# Mutating a nanobody against phosphopantetheine adenylyltransferase

The target is phosphopantetheine adenylyltransferase from Pseudomonadota.

Target sequence: MRKTGKTKALYAGSFDPITRGHLDIIGKALMTFDAVHVAIGTNVKKQRTFSVAEGQRLIMRSIVEQWPEALPTSDAMATGGLLFDGALEVGEFTNQSLIAYARKINATHIVRGLREASDFNEEFNLHGVAERIDASIPMVHFICATQFLHVSSSTAKELDAMGESIGWLVMPSVETAFAARRG

Starting nanobody, numbered sequentially along the chain: DVQLVESGGGLVQAGGSLRLSCAASGFTFSDSYMYWGRQAPGKGREWVSGIFEDDGAQYYASSVKGRFTISRDNAKNTLYLQMNNLKPEDTALYYCATLIWRNGPTIYLKGYWGQGTQVTVSS

Co-folded model of the target and the binder:
């Protein structure tokens, strides 16, 4: 049973691949909620660069690379506590609504990221749909740090295909995963 | 029943060297991220160095980079930390740790660590 005041945030996306912008949002969520469930959401029609399984692995490796100083302790509640048992989960869902999945994992909140003003229009539409389905699971939007406003999975894929460096967009494990694909 | 047993600590003069070992059992060592942490008196725990399982990519805290070298021997299920040019501020309890993914459609990150081995650097 989740205690009164215990929170779990669902942060869903394609994460294909996870980027430094996604990690910024994950970090904010870890500072705000008792637990964070990061989930790859997909459908049968969407082609992925990295399989769901490899995507989950890259999410985990990227989190470890971003916060290597987050050692397990019984007392840590800051970003440095992300390695506590139960503080971080990585899941996936296919052909299932965001709200239905949130219910399945007992999420109390849904986290979304915002990079620029055009994101607001899309997020207003999503909010309206989500509220119609289940208004009891509020959405929380984090504005990503300014340095990540140009960071996206699409940009990482495009630059890698052009042979350009992507280390400023993604963590080293993702960089290595792209290089392995080019081999 | 994950077990991590550190050895190789001791008293050493500043500028000296030590090699720490960590014998691991109870999990598939070759599939696990391994790392060293340390805890100095009156301070919180500090991540020191980590090494990934598949490509051997090595990472170091800025305070030890260039002086410490992490390595692993997957055949012996053993993690190592070569510590050179030791300084008094390196004095700490050093512990071996791993992060293990729990199976299922949801992956949980679970950390395990040993009891540690004391390193004392005298000036």
């Amino acid at each position: 049973m989740r205690k009164t005041g215990k929170t779990k945030a669902l942060y869903a996306g394609s994460f294909d691949p996870i980027t430094r912008g996604h990690l910024d949002i994950i970090g904010k969520a870890l500072m705000t909620f008792d637990a964070v469930h990061v989930a790859i959401g997909t459908n049968v029609k969407k082609q992925r660069t990295f399989s769901v399984a490899e995507g989950q692995r890259l999410i985990m490796r990227s989190i470890v690379e971003q916060w290597p100083e987050a050692l397990p302790t019984s007392d840590a509640m800051a970003t440095g506590g992300l390695l506590f048992d139960g503080a971080l989960e990585v899941g996936e869902f296919t052909n299932q609504s965001l709200i239905a999945y949130a219910r399945k994992i007992n999420a109390t909140h849904i986290v979304r990221g915002l990079r620029e003003a055009s994101d607001f229009n899309e997020e207003f539409n999503l909010h309206g749909v989500a509220e119609r389905i289940d208004a009891s699971i509020p959405m929380v939007h984090f504005i990503c740090a300014t340095q990540f406003l140009h960071v996206s999975s699409s940009t990482a894929k495009e630059l890698d295909a052009m042979g350009e460096s992507i280390g400023w967009l993604v963590m080293p494990s993702v960089e290595t995963a792209f290089a392995a694909r080019r081999g | 029943d994950v077990q991590l047993v550190e050895s190789g600590g001791g008293l050493v003069q500043a500028g000296g060297s030590l090699r720490l070992s960590c014998a691991a059992s109870g999990f598939t060592f070759s599939d696990s991220y391994m790392y060293w942490g340390r805890q100095a008196p009156g301070k919180g725990r500090e991540w020191v160095s980590g090494i990934f399982e598949d490509d051997g990519a090595q990472y170091y805290a800025s305070s030890v980079k260039g002086r410490f070298t992490i390595s692993r021997d997957n055949a012996k299920n053993t993690l190592y930390l070569q510590m050179n040019n030791l300084k008094p501020e390196d004095t700490a309890l050093y512990y071996c740790a791993t992060l293990i993914w729990r199976n299922g459609p949801t992956i949980y990150l679970k950390g395990y660590w040993g009891q540690g081995t004391q390193v004392t650097v005298s000036s």

Every structure and outcome here is a computer model's prediction of binding, not a measurement.

## F52Y

What does a hydroxyl on the nanobody's F52, in CDR2, do? F52Y ranks worse than the starting design.

Phenylalanine lies against the target's helix residues R61, V64 and E65, while tyrosine keeps only R61. The pose shifts, and the nanobody's E53 and K110 lose salt bridges to the target's R57 and D85. The longer, more polar side chain may not settle into the same space.

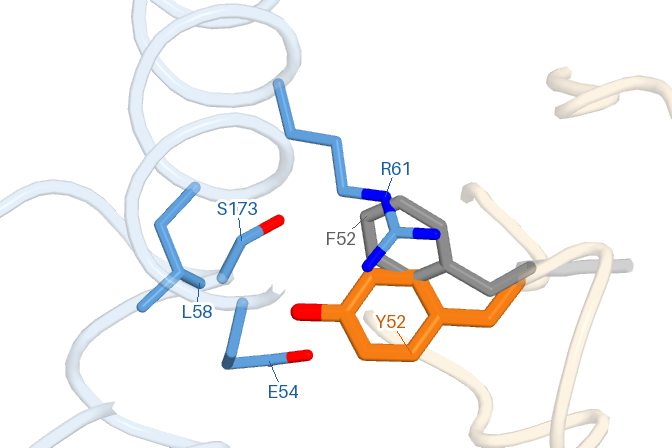
F52Y near target E54, L58, R61 and S173, with the old binder laid onto the new pose, the old side chain in gray, the new in orange and the target in blue. The close-ups each come from a single predicted structure, whose polar contacts are dashed; some don't hold up in repeat predictions, and the text doesn't count them.

## I107R

How does arginine fare in place of I107, in CDR3? I107R comes out far behind the starting design in the prediction.

Isoleucine rests against the target's Q56 and M60, and its backbone hydrogen-bonds to that of V90, in a target strand. Arginine trades all this for a hydrogen bond to Q56, and the nanobody moves. A long, charged side chain probably suits the greasy surface of M60 poorly.

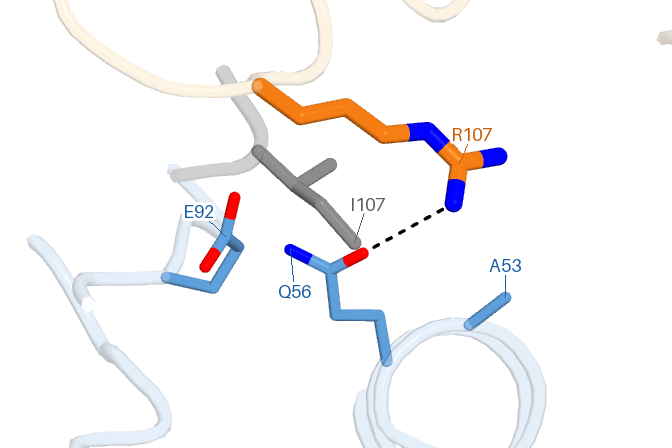
I107R beside target A53, Q56 and E92, with the old binder laid onto the new pose.

## Y108R

And an arginine one position along? With Y108R, predicted affinity rises, and this design becomes the current lead.

Tyrosine simply leans on the target's E89. Arginine keeps that contact and adds a salt bridge, so pairing opposite charges is the likely benefit. Nearby, the nanobody's P105 gains a backbone hydrogen bond with target E92, while its T106 leaves target H37.

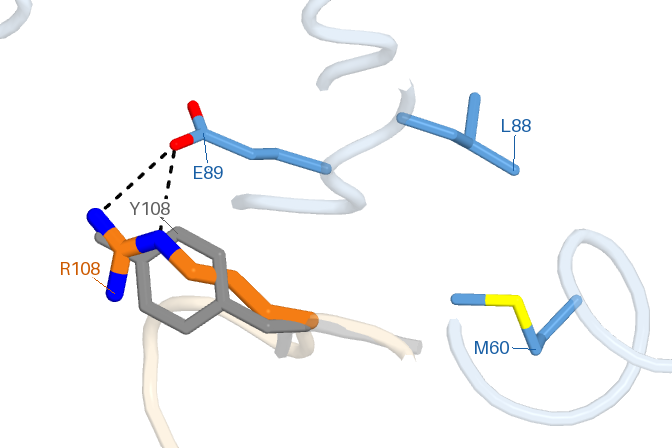
Y108R with target M60, L88 and E89.

## I107L

Does it matter where the side chain at 107 branches? I107L outperforms the current lead in silico and is carried forward alongside Y108R.

Like isoleucine, leucine touches the target's Q56 and M60 and keeps the backbone bond to V90. The only other change is the loss of the nanobody's new P105 bond, so the contacts don't explain the gain. Branching farther from the backbone may simply allow an easier fit.

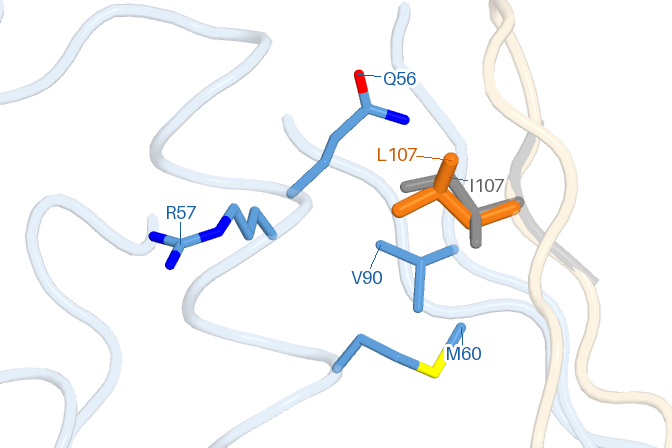
I107L among target Q56, R57, M60 and V90.

## F52L

What happens when leucine replaces the ring at 52? F52L is predicted to destabilize the complex substantially.

Leucine reaches the target's R61 but gives up V64 and E65. In the altered pose, the nanobody's D54 also loses its salt bridge to target R57. Being hydrophobic seems not to be enough here, perhaps because leucine lacks a broad, flat face to lay across the helix.

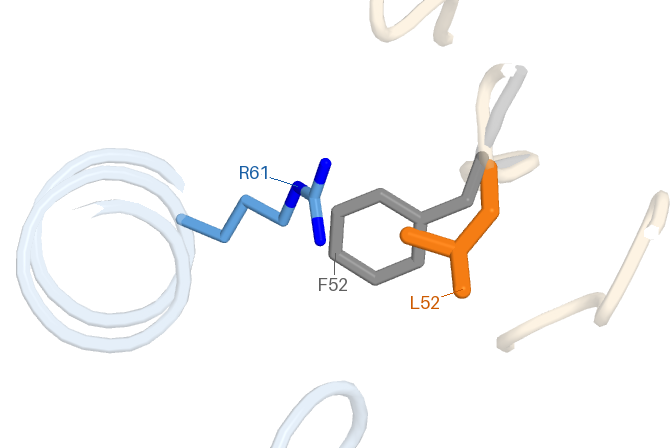
F52L beside target R61, with the old binder laid onto the new pose.

## Y33T, D54Y and P105G

What comes of one mutation in each CDR? Together, Y33T, D54Y and P105G rank far worse than the current lead.

In CDR1, Y33 covers the target's V64 and L71, whereas the smaller threonine hydrogen-bonds to R61. In CDR2, D54 forms salt bridges with target R57 and R61, and tyrosine finds no lasting partner. Glycine at 105 preserves proline's backbone hydrogen bond to target Q56. The pose shifts, and lost nonpolar cover and charge pairing are plausible costs, but no single mutation can be blamed.

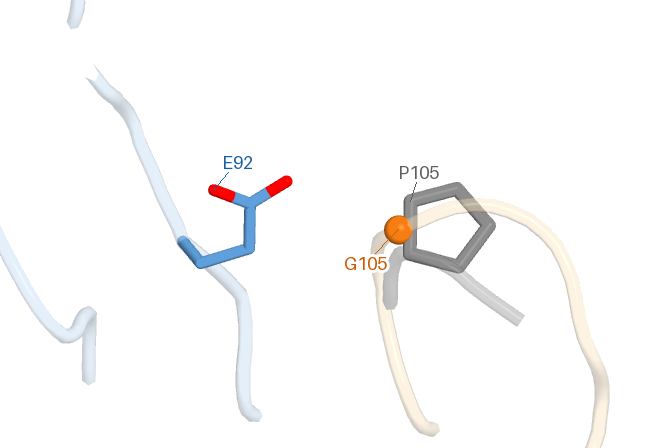
P105G near target E92.

## Y35M, D54Q and L99M

How about two methionines and a neutral amide? Predicted affinity falls steeply with Y35M, D54Q and L99M.

Y35, in CDR1, touches the target's L71 and P72 and hydrogen-bonds to the P72 backbone. Methionine has no hydroxyl and merely rests on P72. Glutamine at 54 replaces the salt bridges with a hydrogen bond to target R61, and position 99, in CDR3, moves from target L71 to V64 as the pose changes. Weaker polar contacts may be responsible, though the mutations' effects can't be separated.

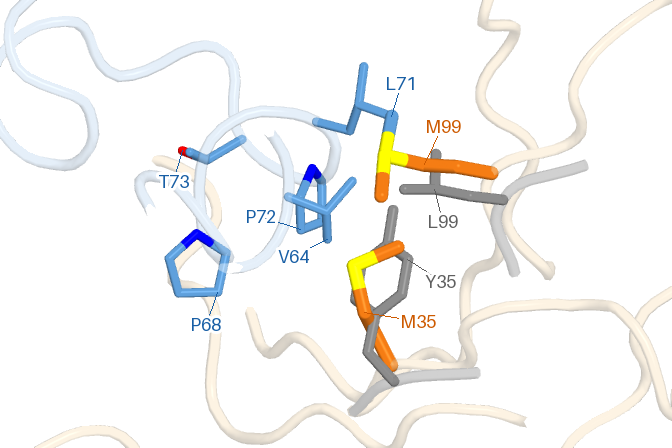
L99M and Y35M with target V64, P68, L71, P72 and T73.

## W101I

What if CDR3's bulky W101 shrinks to isoleucine? W101I underperforms the current lead in silico.

Tryptophan lies against the target's M60, but isoleucine makes no consistent contact in this design. The nanobody repositions, bringing its I100 onto M60 while its Y33 and Y35 lose their hold on target V64 and L71. In these surroundings, the shorter side chain seems unable to fill the vacated space.

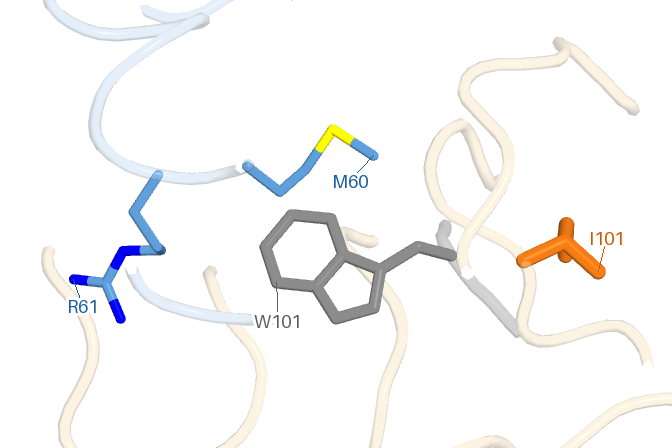
W101I near target M60 and R61.

## Y33T, D54Y and W101L

How does leucine do at 101, in company with Y33T and D54Y? The design with W101L and that pair lands far behind in the prediction.

Leucine keeps tryptophan's contact with target M60 and adds R57. However, T33 again swaps nonpolar contacts for a hydrogen bond to target R61, and Y54 only grazes that arginine in the shifted pose. Both designs containing Y33T with D54Y fare badly, which casts suspicion on the pair without isolating it.

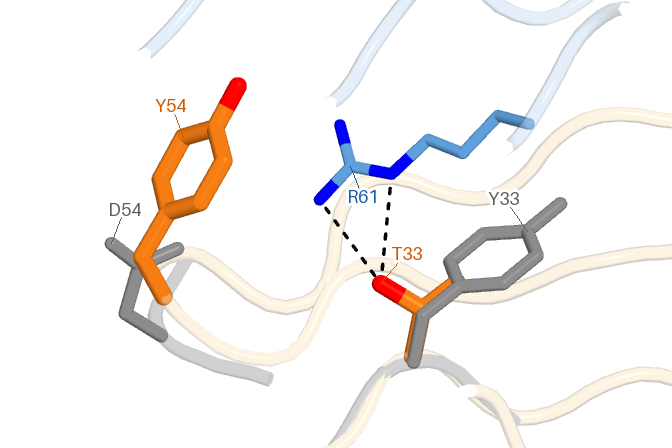
D54Y and Y33T beside target R61, with the old binder laid onto the new pose.

## G111D

What does an acidic side chain do late in CDR3? G111D ranks far worse than the current lead.

Glycine only brushes the target's P72 and D85, while aspartate presses against F84. The nanobody also loses the Y35 hydrogen bond to target P72 and the contacts of its R45 and L99 with target S74 and L71. A negative charge is probably costly against a nonpolar ring, especially with the acidic D85 next door.

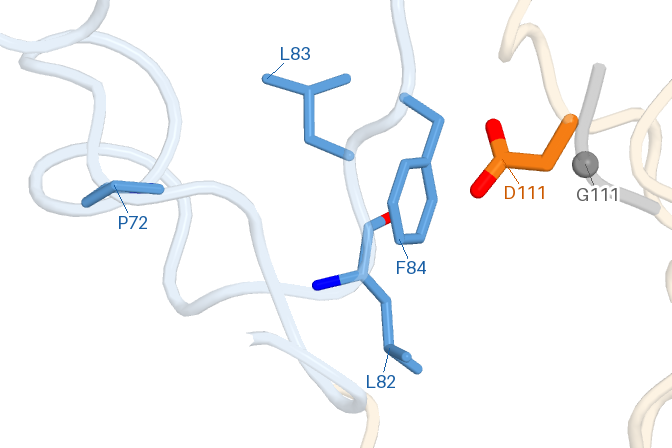
G111D with target P72, L82, L83 and F84.

## D54Y

What does D54Y do alone? It is predicted to destabilize the complex.

Aspartate's salt bridges to the target's R57 and R61 give way to a glancing contact between tyrosine and R61. The nanobody's neighboring D55 loses its own bridge to R61 too. In this pose, tyrosine appears to offer little in return for the missing charge.

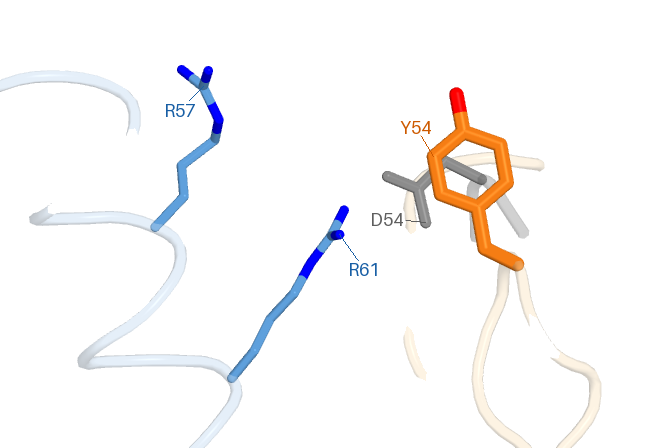
D54Y beside target R57 and R61.

## D54Y, W101I and T106V

And if D54Y and W101I are combined with T106V, in CDR3? This design comes out ahead in the prediction and becomes the current lead, adding all three mutations to I107L and Y108R.

The nanobody takes up a different pose. Position 54 leaves the arginines, and its tyrosine hydrogen-bonds to the target's E65 and rests on P172. I101 touches target M60, as tryptophan did, and also R61. Where threonine at 106 met only target E89, the similarly sized but nonpolar valine spans the strand residues H37, E89 and G91. The nanobody's Y33 and F52 both gain contact with target P68, although its D55 salt bridge and Y35 hydrogen bond are lost.

D54Y and W101I each rank worse alone, so their value seems to depend on context. T106V is never tried alone, and the credit belongs to the combination.

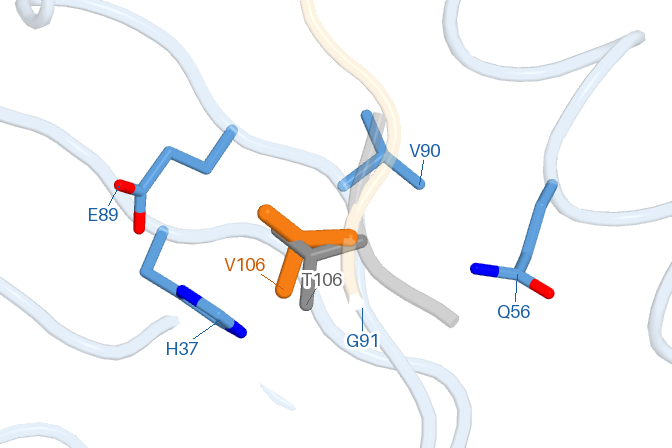
T106V among target H37, Q56, E89, V90 and G91.

## F52L in the new background

How does leucine at 52 behave now that the pose has changed? F52L again sends predicted affinity sharply down.

In the current lead, the ring covers the target's V64, E65 and P68, and leucine retains only E65. The nanobody shifts, its Y54 comes away from target E65 and P172, and its E53 ends up near the like-charged E65. The ring may help position the rest of CDR2.

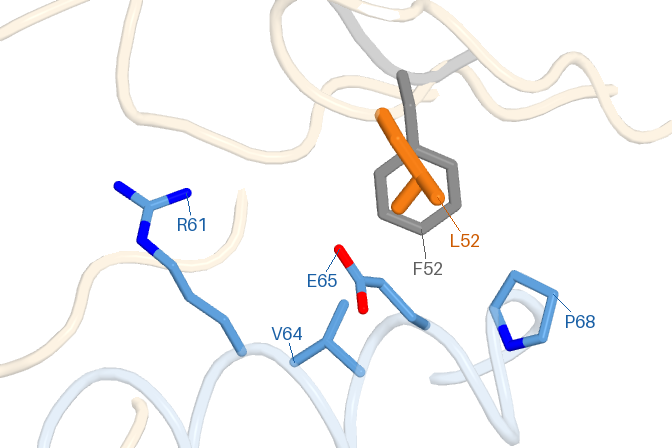
F52L with target R61, V64, E65 and P68.

## F52L, P105G and G111D

What if P105G and G111D accompany F52L? The trio underperforms the current lead in silico.

Leucine again holds only target E65, the pose moves, and the nanobody's Y54 loses its partners. Position 105 has no stable contact before or after, and 111 goes from none to skimming target G81. The setback is smaller than with F52L alone, for reasons the contacts don't reveal.

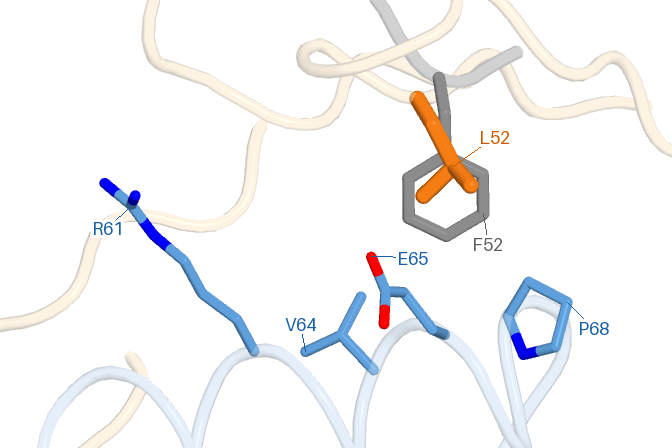
F52L in the triple mutant, near target R61, V64, E65 and P68.

## Y35I, F52Y and Y54W

How do larger aromatics in CDR2 fare alongside a smaller residue at 35? Y35I, F52Y and Y54W together rank far worse than the current lead.

Isoleucine loses Y35's faint contact with target P72. Y52 stays on target V64 and E65 and hydrogen-bonds to their backbone, but leaves P68. W54 keeps the hydrogen bond to target E65 and lies against R61, E65 and S173 instead of P172.

As the pose shifts, the nanobody's E53 loses its salt bridge to target R61, its L99 and L109 come off target F84, and its D55 approaches the negative E65. These costs may outweigh the new bonds, though none can be traced to one mutation.

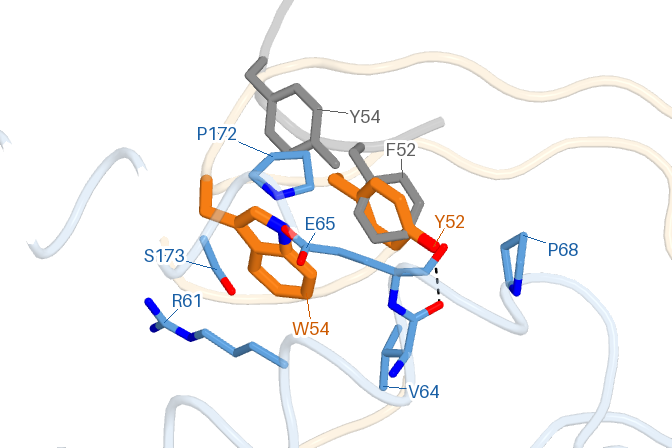
F52Y and Y54W with target R61, V64, E65, P68, P172 and S173.

## What this target wants from a binder

The best design overall carries D54Y, W101I, T106V, I107L and Y108R. It ranks far better than the start, and its interface is predicted with confidence.

Final sequence: DVQLVESGGGLVQAGGSLRLSCAASGFTFSDSYMYWGRQAPGKGREWVSGIFEYDGAQYYASSVKGRFTISRDNAKNTLYLQMNNLKPEDTALYYCATLIIRNGPVLRLKGYWGQGTQVTVSS

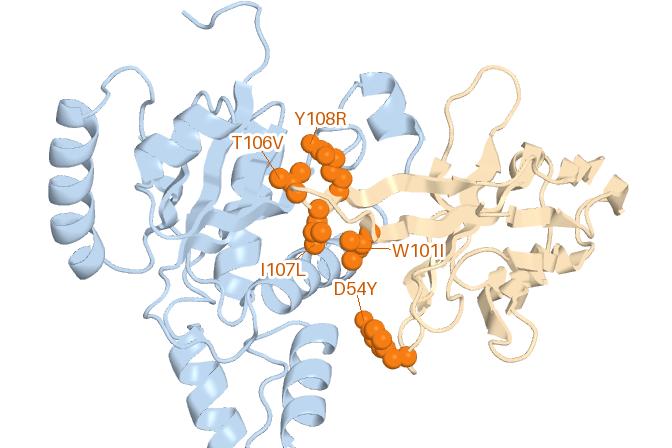
The final complex, with the target in pale blue, the nanobody in pale orange and the side chains that differ from the start as orange spheres.

In CDR3, the predictions favor aliphatic side chains with a well-placed positive charge. The nanobody's L99, I101 and L109 cover the target's hydrophobic M60, V64 and F84, while its V106 lies on the strands. Leucine is the best residue tried at 107, where the backbone pairs with target V90, and arginine at 108 complements target E89.

Around the target's V64, E65 and P68, they favor aromatic rings. Phenylalanine at 52 beats both tyrosine and leucine, and the nanobody's Y33, W47 and Y59 join it around P68. The acidic E53 pairs with target R61. Position 54 depends on context: aspartate is preferred when it faces the target's arginines, and tyrosine comes out ahead only alongside I101 and V106, a set best kept together.

The predictions argue against replacing F52, putting arginine at 107 or aspartate at 111, and removing the charge at 54 or the bulk at 101 in isolation.